The target is protein obstructor-E-like from Ditrysia, possibly a single domain of it.

Target sequence: MLCPDGLHFNPNAQFPAYACGYPQDVPCLGRGVSQPANPTAECAHQYGYFTSPAADPNDCGHYRICNAGRAIEMFCPTGLAFNPVTAQCDWPELVPTCNVETYLGQQCPPAALDQSGNPIVTNFKYEGDCYAFYSCMNGHARILSCDRGLAFDPVTSRCEDADRVQCDAKSVDKYI

Starting minibinder sequence: GKYDALIDHLIRQFLKRHGLENKDVEVEAEEDENGDGVDLYFPQEIDGEEYDVRVPIRLGPPQ

Folding the sequences together gives this model.
């Protein structure tokens, strides 16, 4: 029996689990034998995770899920990019087609090492969420979160007790 | 988990990106066994049936 177009056979699946799954879920030792491509207008394969042809070229996080040949437009959380090789939302610098600086809106200092050979990390304010910040390392940024109870203080360039930080961002999210 | 605050942040950013912040939408998160990734699930109606849409996320190696 061949798996539907876009799904791979999982040789470790046990009844009643379905034996066909998305490639990112199938053990790397499994062999995927699938039905031939059966495209629709919106989907090159009946099932799968794909880059979206409708995506703004600068929106690295816009992707498309195909389910039974029907497309669903989806977005990675802000700050992550869709990686078509792994079929996952991933850090933008790991996605070769993503222009990280344009996507995240943050330019980083050139890569540098400290005396111990560790990358120097420089943190910057993220205007979208005072509980997060840009962390620049090796010439590229990631959007990271402060630990619970902390908010990013642009004066110190560190996460500080949230009571000490005046959070007046346009979109202030509640932490639990 | 060492990624708890990051996962909370990602859920907020996911809801914001889809215009669902301040909505009564529950997003579930399931970390994988290795702790290198997380799946977000949220309900979406497709052709009259409710479907939990999966957003697979790689958190990367620790460090």
């Amino acid at each position: 029996m061949l798996c539907p177009d876009g799904l791979h056979f999982n040789p470790n699946a046990q009844f009643p689990a379905y034996a066909c799954g998305y490639p990112q879920d199938v053990p790397c030792l499994g062999r995927g034998v699938s039905q031939p491509a059966n495209p629709t207008a919106e989907c090159a394969h009946q099932y799968g995770y794909f880059t979206s042809p409708a995506a703004d070229p600068n929106d690295c996080g816009h992707y498309r899920i195909c389910n039974a040949g029907r497309a669903i437009e989806m977005f990675c959380p802000t700050g992550l990019a869709f990686n078509p090789v792994t079929a996952q939302c991933d850090w933008p610098e790991l996605v070769p087609t993503c222009n990280v600086e344009t996507y995240l809106g943050q330019q980083c200092p050139p890569a540098a090492l400290d005396q111990s050979g560790n990358p120097i990390v420089t943190n910057f304010k993220y205007e979208g969420d005072c509980y997060a910040f840009y962390s620049c390392m090796n010439g590229h940024a990631r959007i990271l979160s402060c630990d619970r109870g902390l908010a990013f203080d642009p004066v110190t360039s560190r996460c500080e007790d949230a009571d000490r930080v005046q959070c007046d961002a346009k979109s202030v999210d509640k932490y639990i | 988990g060492k990624y708890d605050a990051l996962i909370d942040h990602l859920i907020r950013q996911f809801l914001k990106r889809h215009g669902l912040e301040n909505k009564d939408v529950e997003v579930e998160a399931e970390e994988d066994e290795n702790g290198d990734g997380v799946d977000l699930y949220f309900p979406q109606e497709i052709d009259g049936e409710e479907y939990d849409v999966r957003v697979p996320i790689r958190l990367g190696p620790p460090q």

All structures and outcomes here are computed predictions, and none is measured.

## Variant 1: H9A

Per the model, H9A probably boosts affinity for the target. His9, in the binder's first helix, hydrogen bonds to target Asp129 and rests against Ser145, whereas alanine only grazes Ser145. Some nearby packing is lost, but binder Gln13 gains backbone hydrogen bonds with target Thr78, so the smaller side chain may let the helix settle differently. H9A becomes the running best.

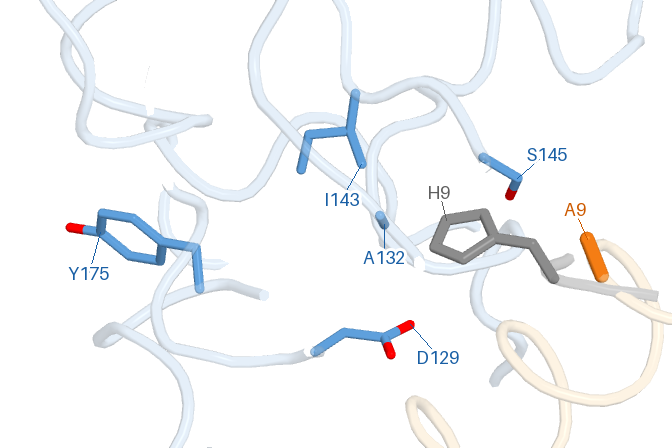
H9A near target Asp129 and Ser145, with the old side chain in gray, the new one in orange and target residues in blue. Only one of the repeated predictions is pictured each time, with dashes for its possible hydrogen bonds; the text follows the consensus of the predictions, so the two can differ.

## Variant 2: D47E

With D47E, predicted binding is essentially unaffected. Both acids form a salt bridge from this binder loop to target Arg70. The longer glutamate also lies against the arginine, to no evident benefit, and the running best keeps Asp47.

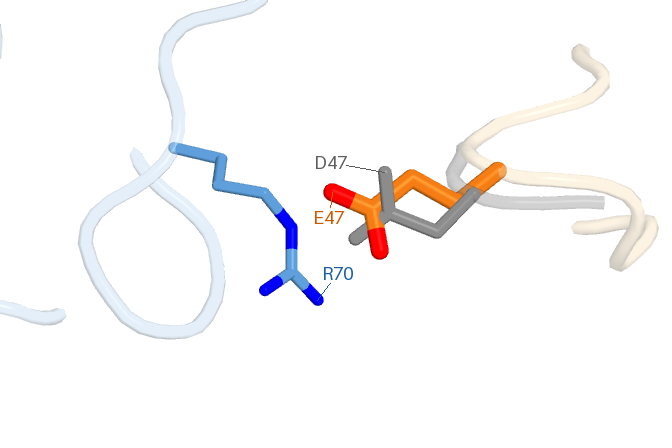
D47E beside target Arg70.

## Variant 3: D8N and I46L

The pair D8N and I46L is predicted to be neutral for binding. In the helix, Asn8 gives up the salt bridge to target Arg148 and meets Tyr175 instead. In the second strand, Ile46 contacts target Arg70 and Ile72, while leucine only brushes Arg70. New contacts near the binder's N-terminus may offset these losses. Neither substitution is kept.

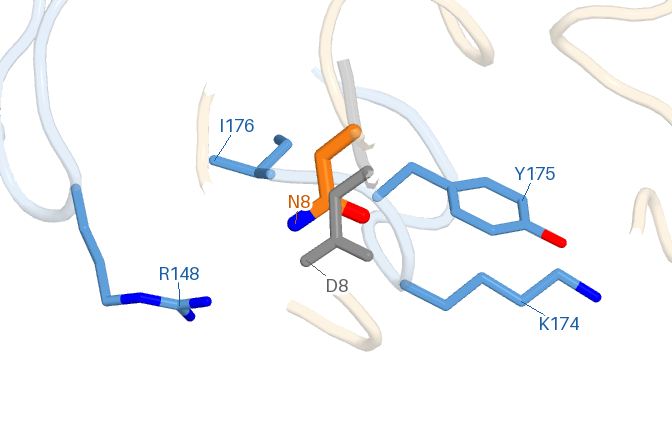
D8N with target Arg148 and Tyr175.

## Variant 4: D4E

The model suggests that D4E does not alter affinity. Helix residue Asp4 has a backbone hydrogen bond with target Arg148, and glutamate replaces it with a salt bridge. Trading one polar link for another appears to gain nothing, so Asp4 stays.

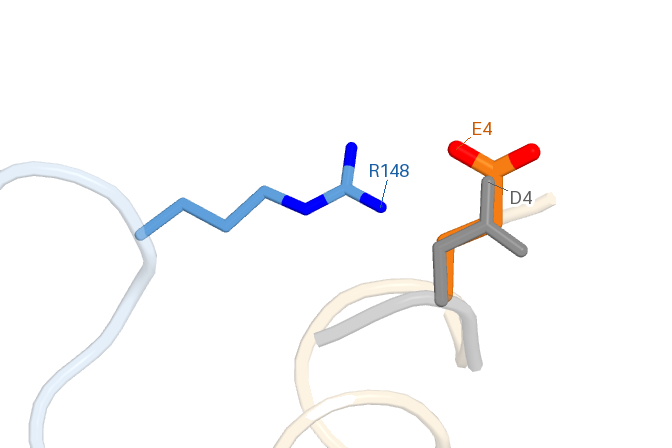
D4E beside target Arg148.

## Variant 5: R58Q

For R58Q, modelled binding is about the same. Arg58, in the binder's third strand, leans on target Gln88 and pairs backbone to backbone with Cys89. Glutamine loses the Gln88 contact but keeps the pairing, which needs no positive charge. The running best is unchanged.

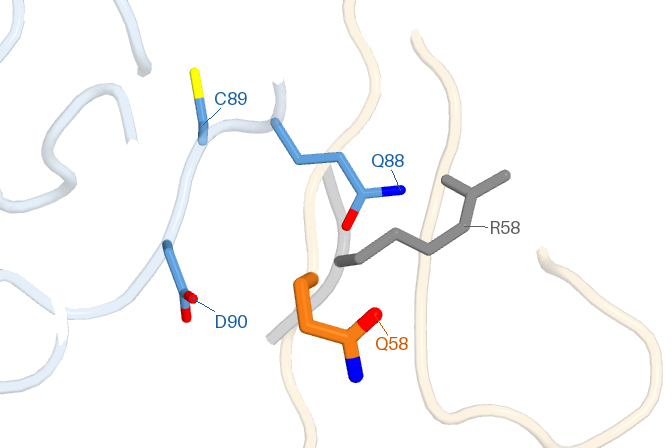
R58Q with target Gln88, Cys89 and Asp90.

## Variant 6: R58L

R58L is neutral for predicted binding. Leucine retains both the packing against target Gln88 and the pairing with Cys89, and adds a backbone hydrogen bond with Gln88. Since arginine, glutamine and leucine fare alike, the main chain probably matters most here. Arg58 stays.

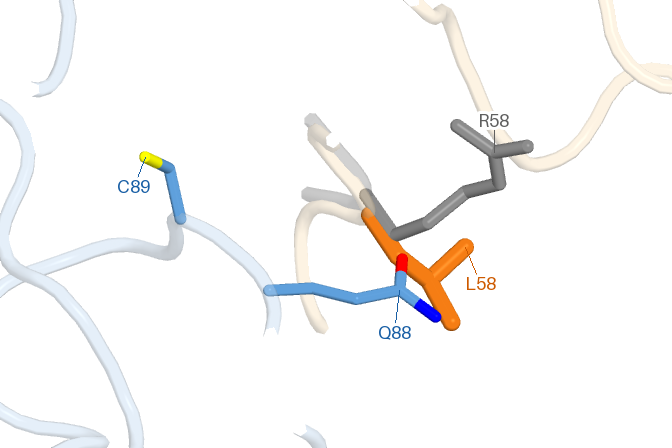
R58L with target Gln88 and Cys89.

## Variant 7: P56Y

Per the model, P56Y probably lowers affinity sharply. Pro56, in the third strand, nestles against target Tyr49 and Gln88 while its backbone bonds to that of Cys89. The tyrosine variant cannot be placed reliably, so its contacts are unknown, but the large ring may not fit where the compact proline does. Pro56 stays.

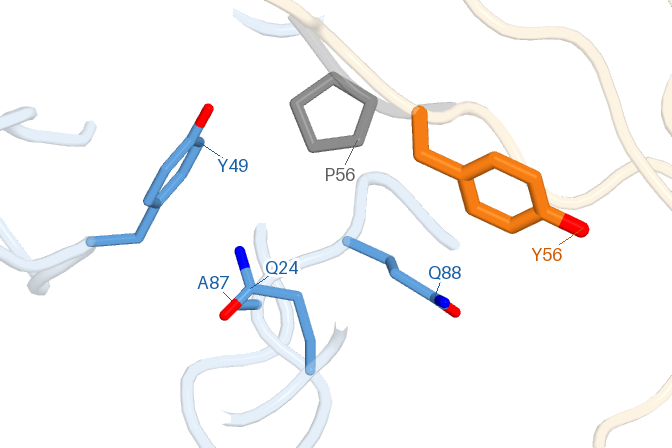
P56Y with target Tyr49 and Gln88.

## Variant 8: D4N

In the case of D4N, computed binding holds level. Asparagine loses the backbone hydrogen bond with target Arg148 and finds no lasting partner. Together with D4E, this suggests that binder position 4 contributes little. The substitution is not kept.

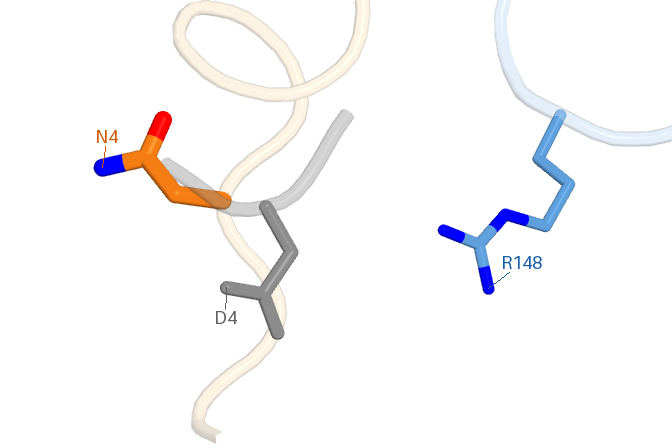
D4N near target Arg148.

## Variant 9: G60K

G60K is predicted to be favorable for binding. In the loop after the third strand, the backbone hydrogen bond moves from target Asp90 to Trp91. Binder Leu6 also regains contact with target Trp91, and binder Ala5 meets target Ser145 and Asp147, although the backbone bonds with target Thr78 go. Lysine forms no salt bridge, so the benefit may come from a shift in how the binder sits. G60K joins H9A in the running best.

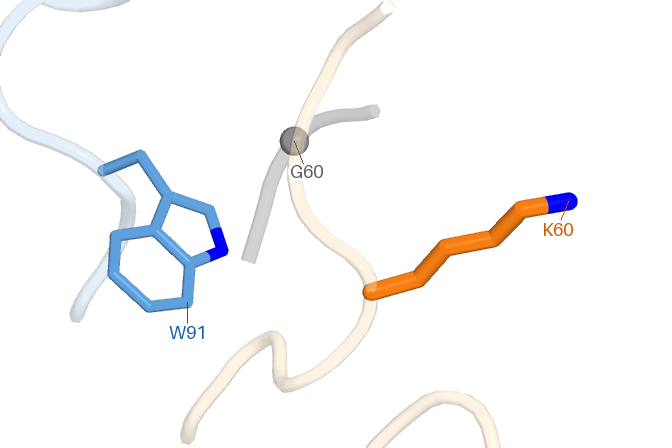
G60K near target Trp91, with the old binder laid onto the new pose.

## Variant 10: P56R

According to the model, P56R probably weakens affinity greatly. Arginine keeps the contact with target Gln88 and the pairing with Cys89, but loses Tyr49. As with tyrosine, a large side chain seems a poor replacement for proline, whose small, rigid ring suits an aromatic neighbor. The running best keeps Pro56.

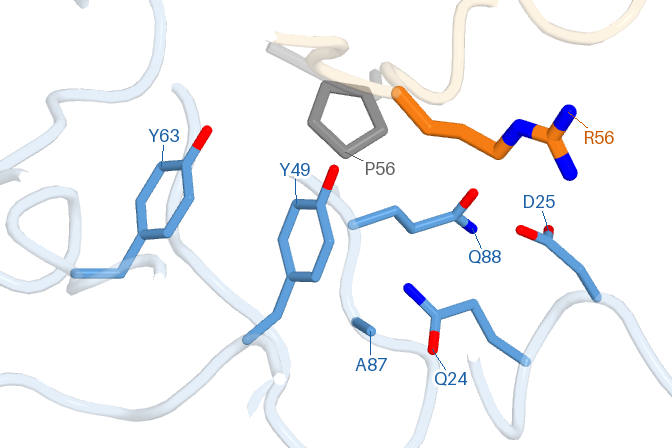
P56R with target Tyr49, Tyr63 and Gln88.

## Variant 11: F42Y and P62V

With F42Y and P62V together, predicted binding suffers badly. Phe42, in the second strand, sits against target Met74, which tyrosine hardly reaches. Pro62, in the binder's tail, lies among target Trp91, Glu93, Leu94 and Arg142 and has a backbone hydrogen bond with Arg142. Valine holds none of these. The tail's loss looks more serious, but the two effects cannot be separated, and neither substitution is kept.

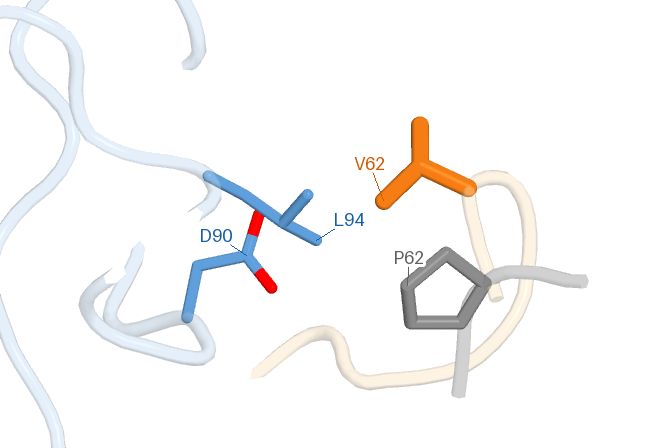
P62V near target Asp90 and Leu94, with the old binder laid onto the new pose.

## Variant 12: I11W and V55M

Combining I11W and V55M is unfavorable for modelled binding. Helix residue Ile11 touches target Tyr175, while tryptophan has no stable contact. In the third strand, Met55 presses against target Met74, Pro77 and Cys89, which valine only skims. Elsewhere, binder Ala5 and Leu6 lose contacts. Either substitution could be responsible for the decline, and both are set aside.

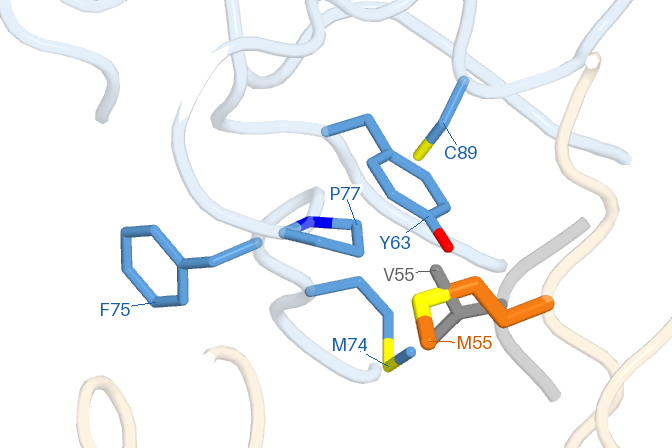
V55M with target Met74, Pro77 and Cys89.

## Variant 13: K60Y

The model indicates that K60Y probably lowers affinity. Tyrosine loses this position's backbone hydrogen bond with target Trp91 and makes only glancing contact with Asp90, Trp91 and Leu94. The contacts that binder Ala5 and Leu6 gain with lysine also disappear, consistent with this loop influencing how the helix sits. Lys60 stays.

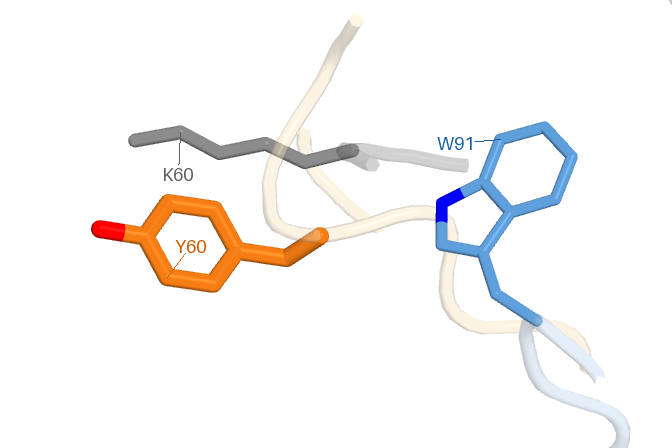
K60Y beside target Trp91.

## Variant 14: Q13I and F14L

With Q13I and F14L, predicted binding improves. At helix position 13, isoleucine gives up a hydrogen bond to target Asp129, keeps Thr78 and adds packing against Pro77 and Tyr126, whose rings suit a nonpolar partner. Binder Leu14 keeps target Pro77 but releases Met74, which binder His18 now contacts. A closer hydrophobic fit is plausible, though neither substitution can be credited alone. Both enter the running best.

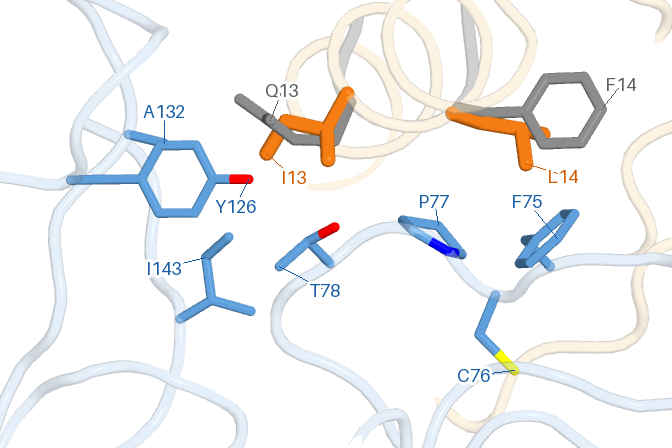
Q13I and F14L with target Pro77, Thr78 and Tyr126.

## Variant 15: L14V

L14V is expected to be unfavorable for binding. Valine still touches target Pro77, but binder Leu10 loses target Leu80, and binder Arg12 loses its salt bridge to target Asp129. Valine is shorter and less suited to a helix than leucine or phenylalanine, which may disturb its neighbors. Leu14 stays.

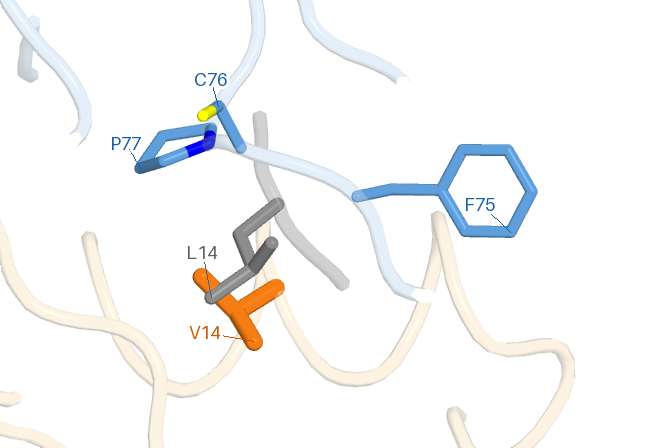
L14V with target Phe75, Cys76 and Pro77.

## Variant 16: R12K

Per the model, R12K probably causes a large drop in affinity. Helix residue Arg12 forms a salt bridge with target Asp129 and lies against Tyr131. Lysine sustains neither despite its equal charge, and other helix contacts fall away. The site appears to need arginine's reach and flat guanidinium group, so Arg12 stays.

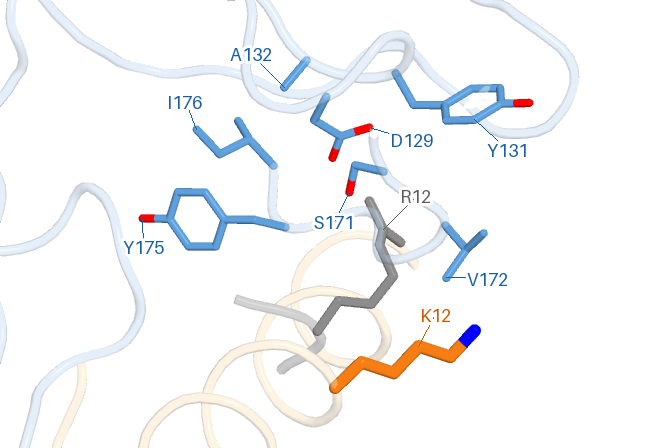
R12K with target Asp129 and Tyr131.

## Variant 17: P62W

As for P62W, computed binding suffers severely. Tryptophan still touches target Arg142 but loses the backbone hydrogen bond there, and leaves Trp91, Glu93 and Leu94 for Met137 and His140. Valine also loses this site, which suggests that proline's shape holds the tail in place better than general hydrophobicity does. Pro62 stays.

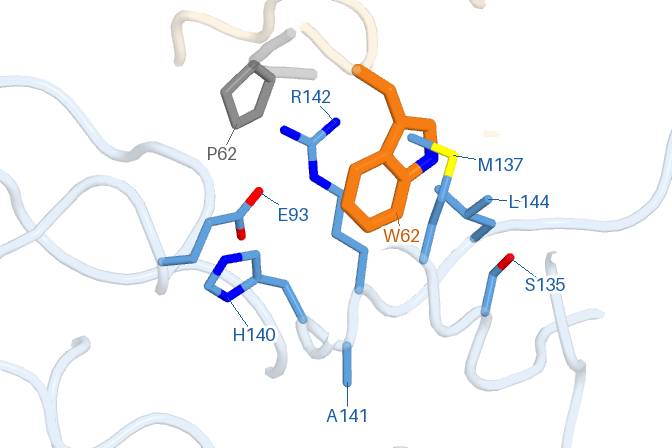
P62W with target Met137, His140 and Arg142, with the old binder laid onto the new pose.

## Variant 18: Q44Y

Q44Y is predicted to be neutral for binding. Gln44, in the second strand, only grazes target Ile72, Glu73 and Met74, and tyrosine makes no persistent contact. There seems to be little to lose here, and the running best is unchanged.

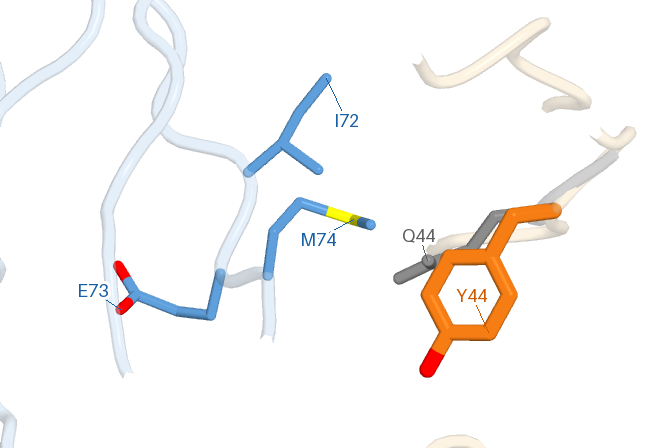
Q44Y near target Ile72, Glu73 and Met74.

## The overall best

Variant 14 is the overall best. It carries H9A, Q13I, F14L and G60K, and is predicted to bind far better than the start, with a confidently modelled interface.

Final sequence: GKYDALIDALIRILLKRHGLENKDVEVEAEEDENGDGVDLYFPQEIDGEEYDVRVPIRLKPPQ

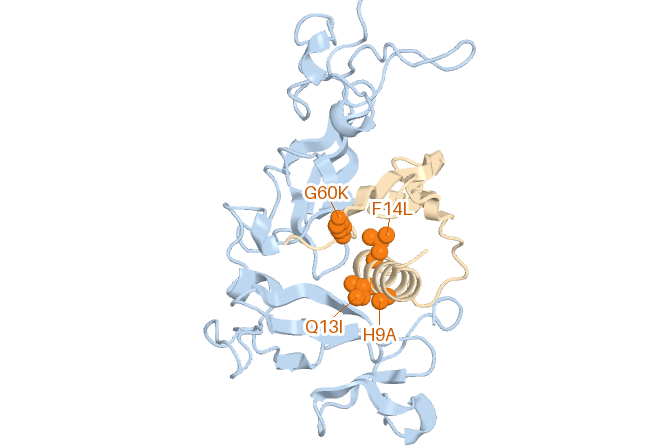
The final complex, with the target in pale blue, the binder in pale orange and side chains that differ from the start as orange spheres.

## What this target wants

The predictions favor a helix that presents nonpolar Leu10, Ile13 and Leu14 around target Pro77, with small alanine preferred to histidine at position 9. Binder position 12 calls for arginine against target Asp129 and Tyr131. Binder Arg17 and Arg54 also form salt bridges, to target Asp59 and Asp25 respectively, though no variant tests them.

Beyond the helix, the favored design pairs its third strand with the backbone of target Cys89. Binder Pro56 meets target Tyr49 and Gln88, binder Pro62 sits among target Trp91, Glu93, Leu94 and Arg142, and lysine is preferred to glycine or tyrosine at position 60. Binder positions 4, 44, 47 and 58 tolerate the substitutions tried, as do 8 and 46 when changed together.

The predictions argue against bulky replacements for either proline, lysine at position 12 and valine at 14. They also disfavor F42Y paired with P62V, and I11W paired with V55M.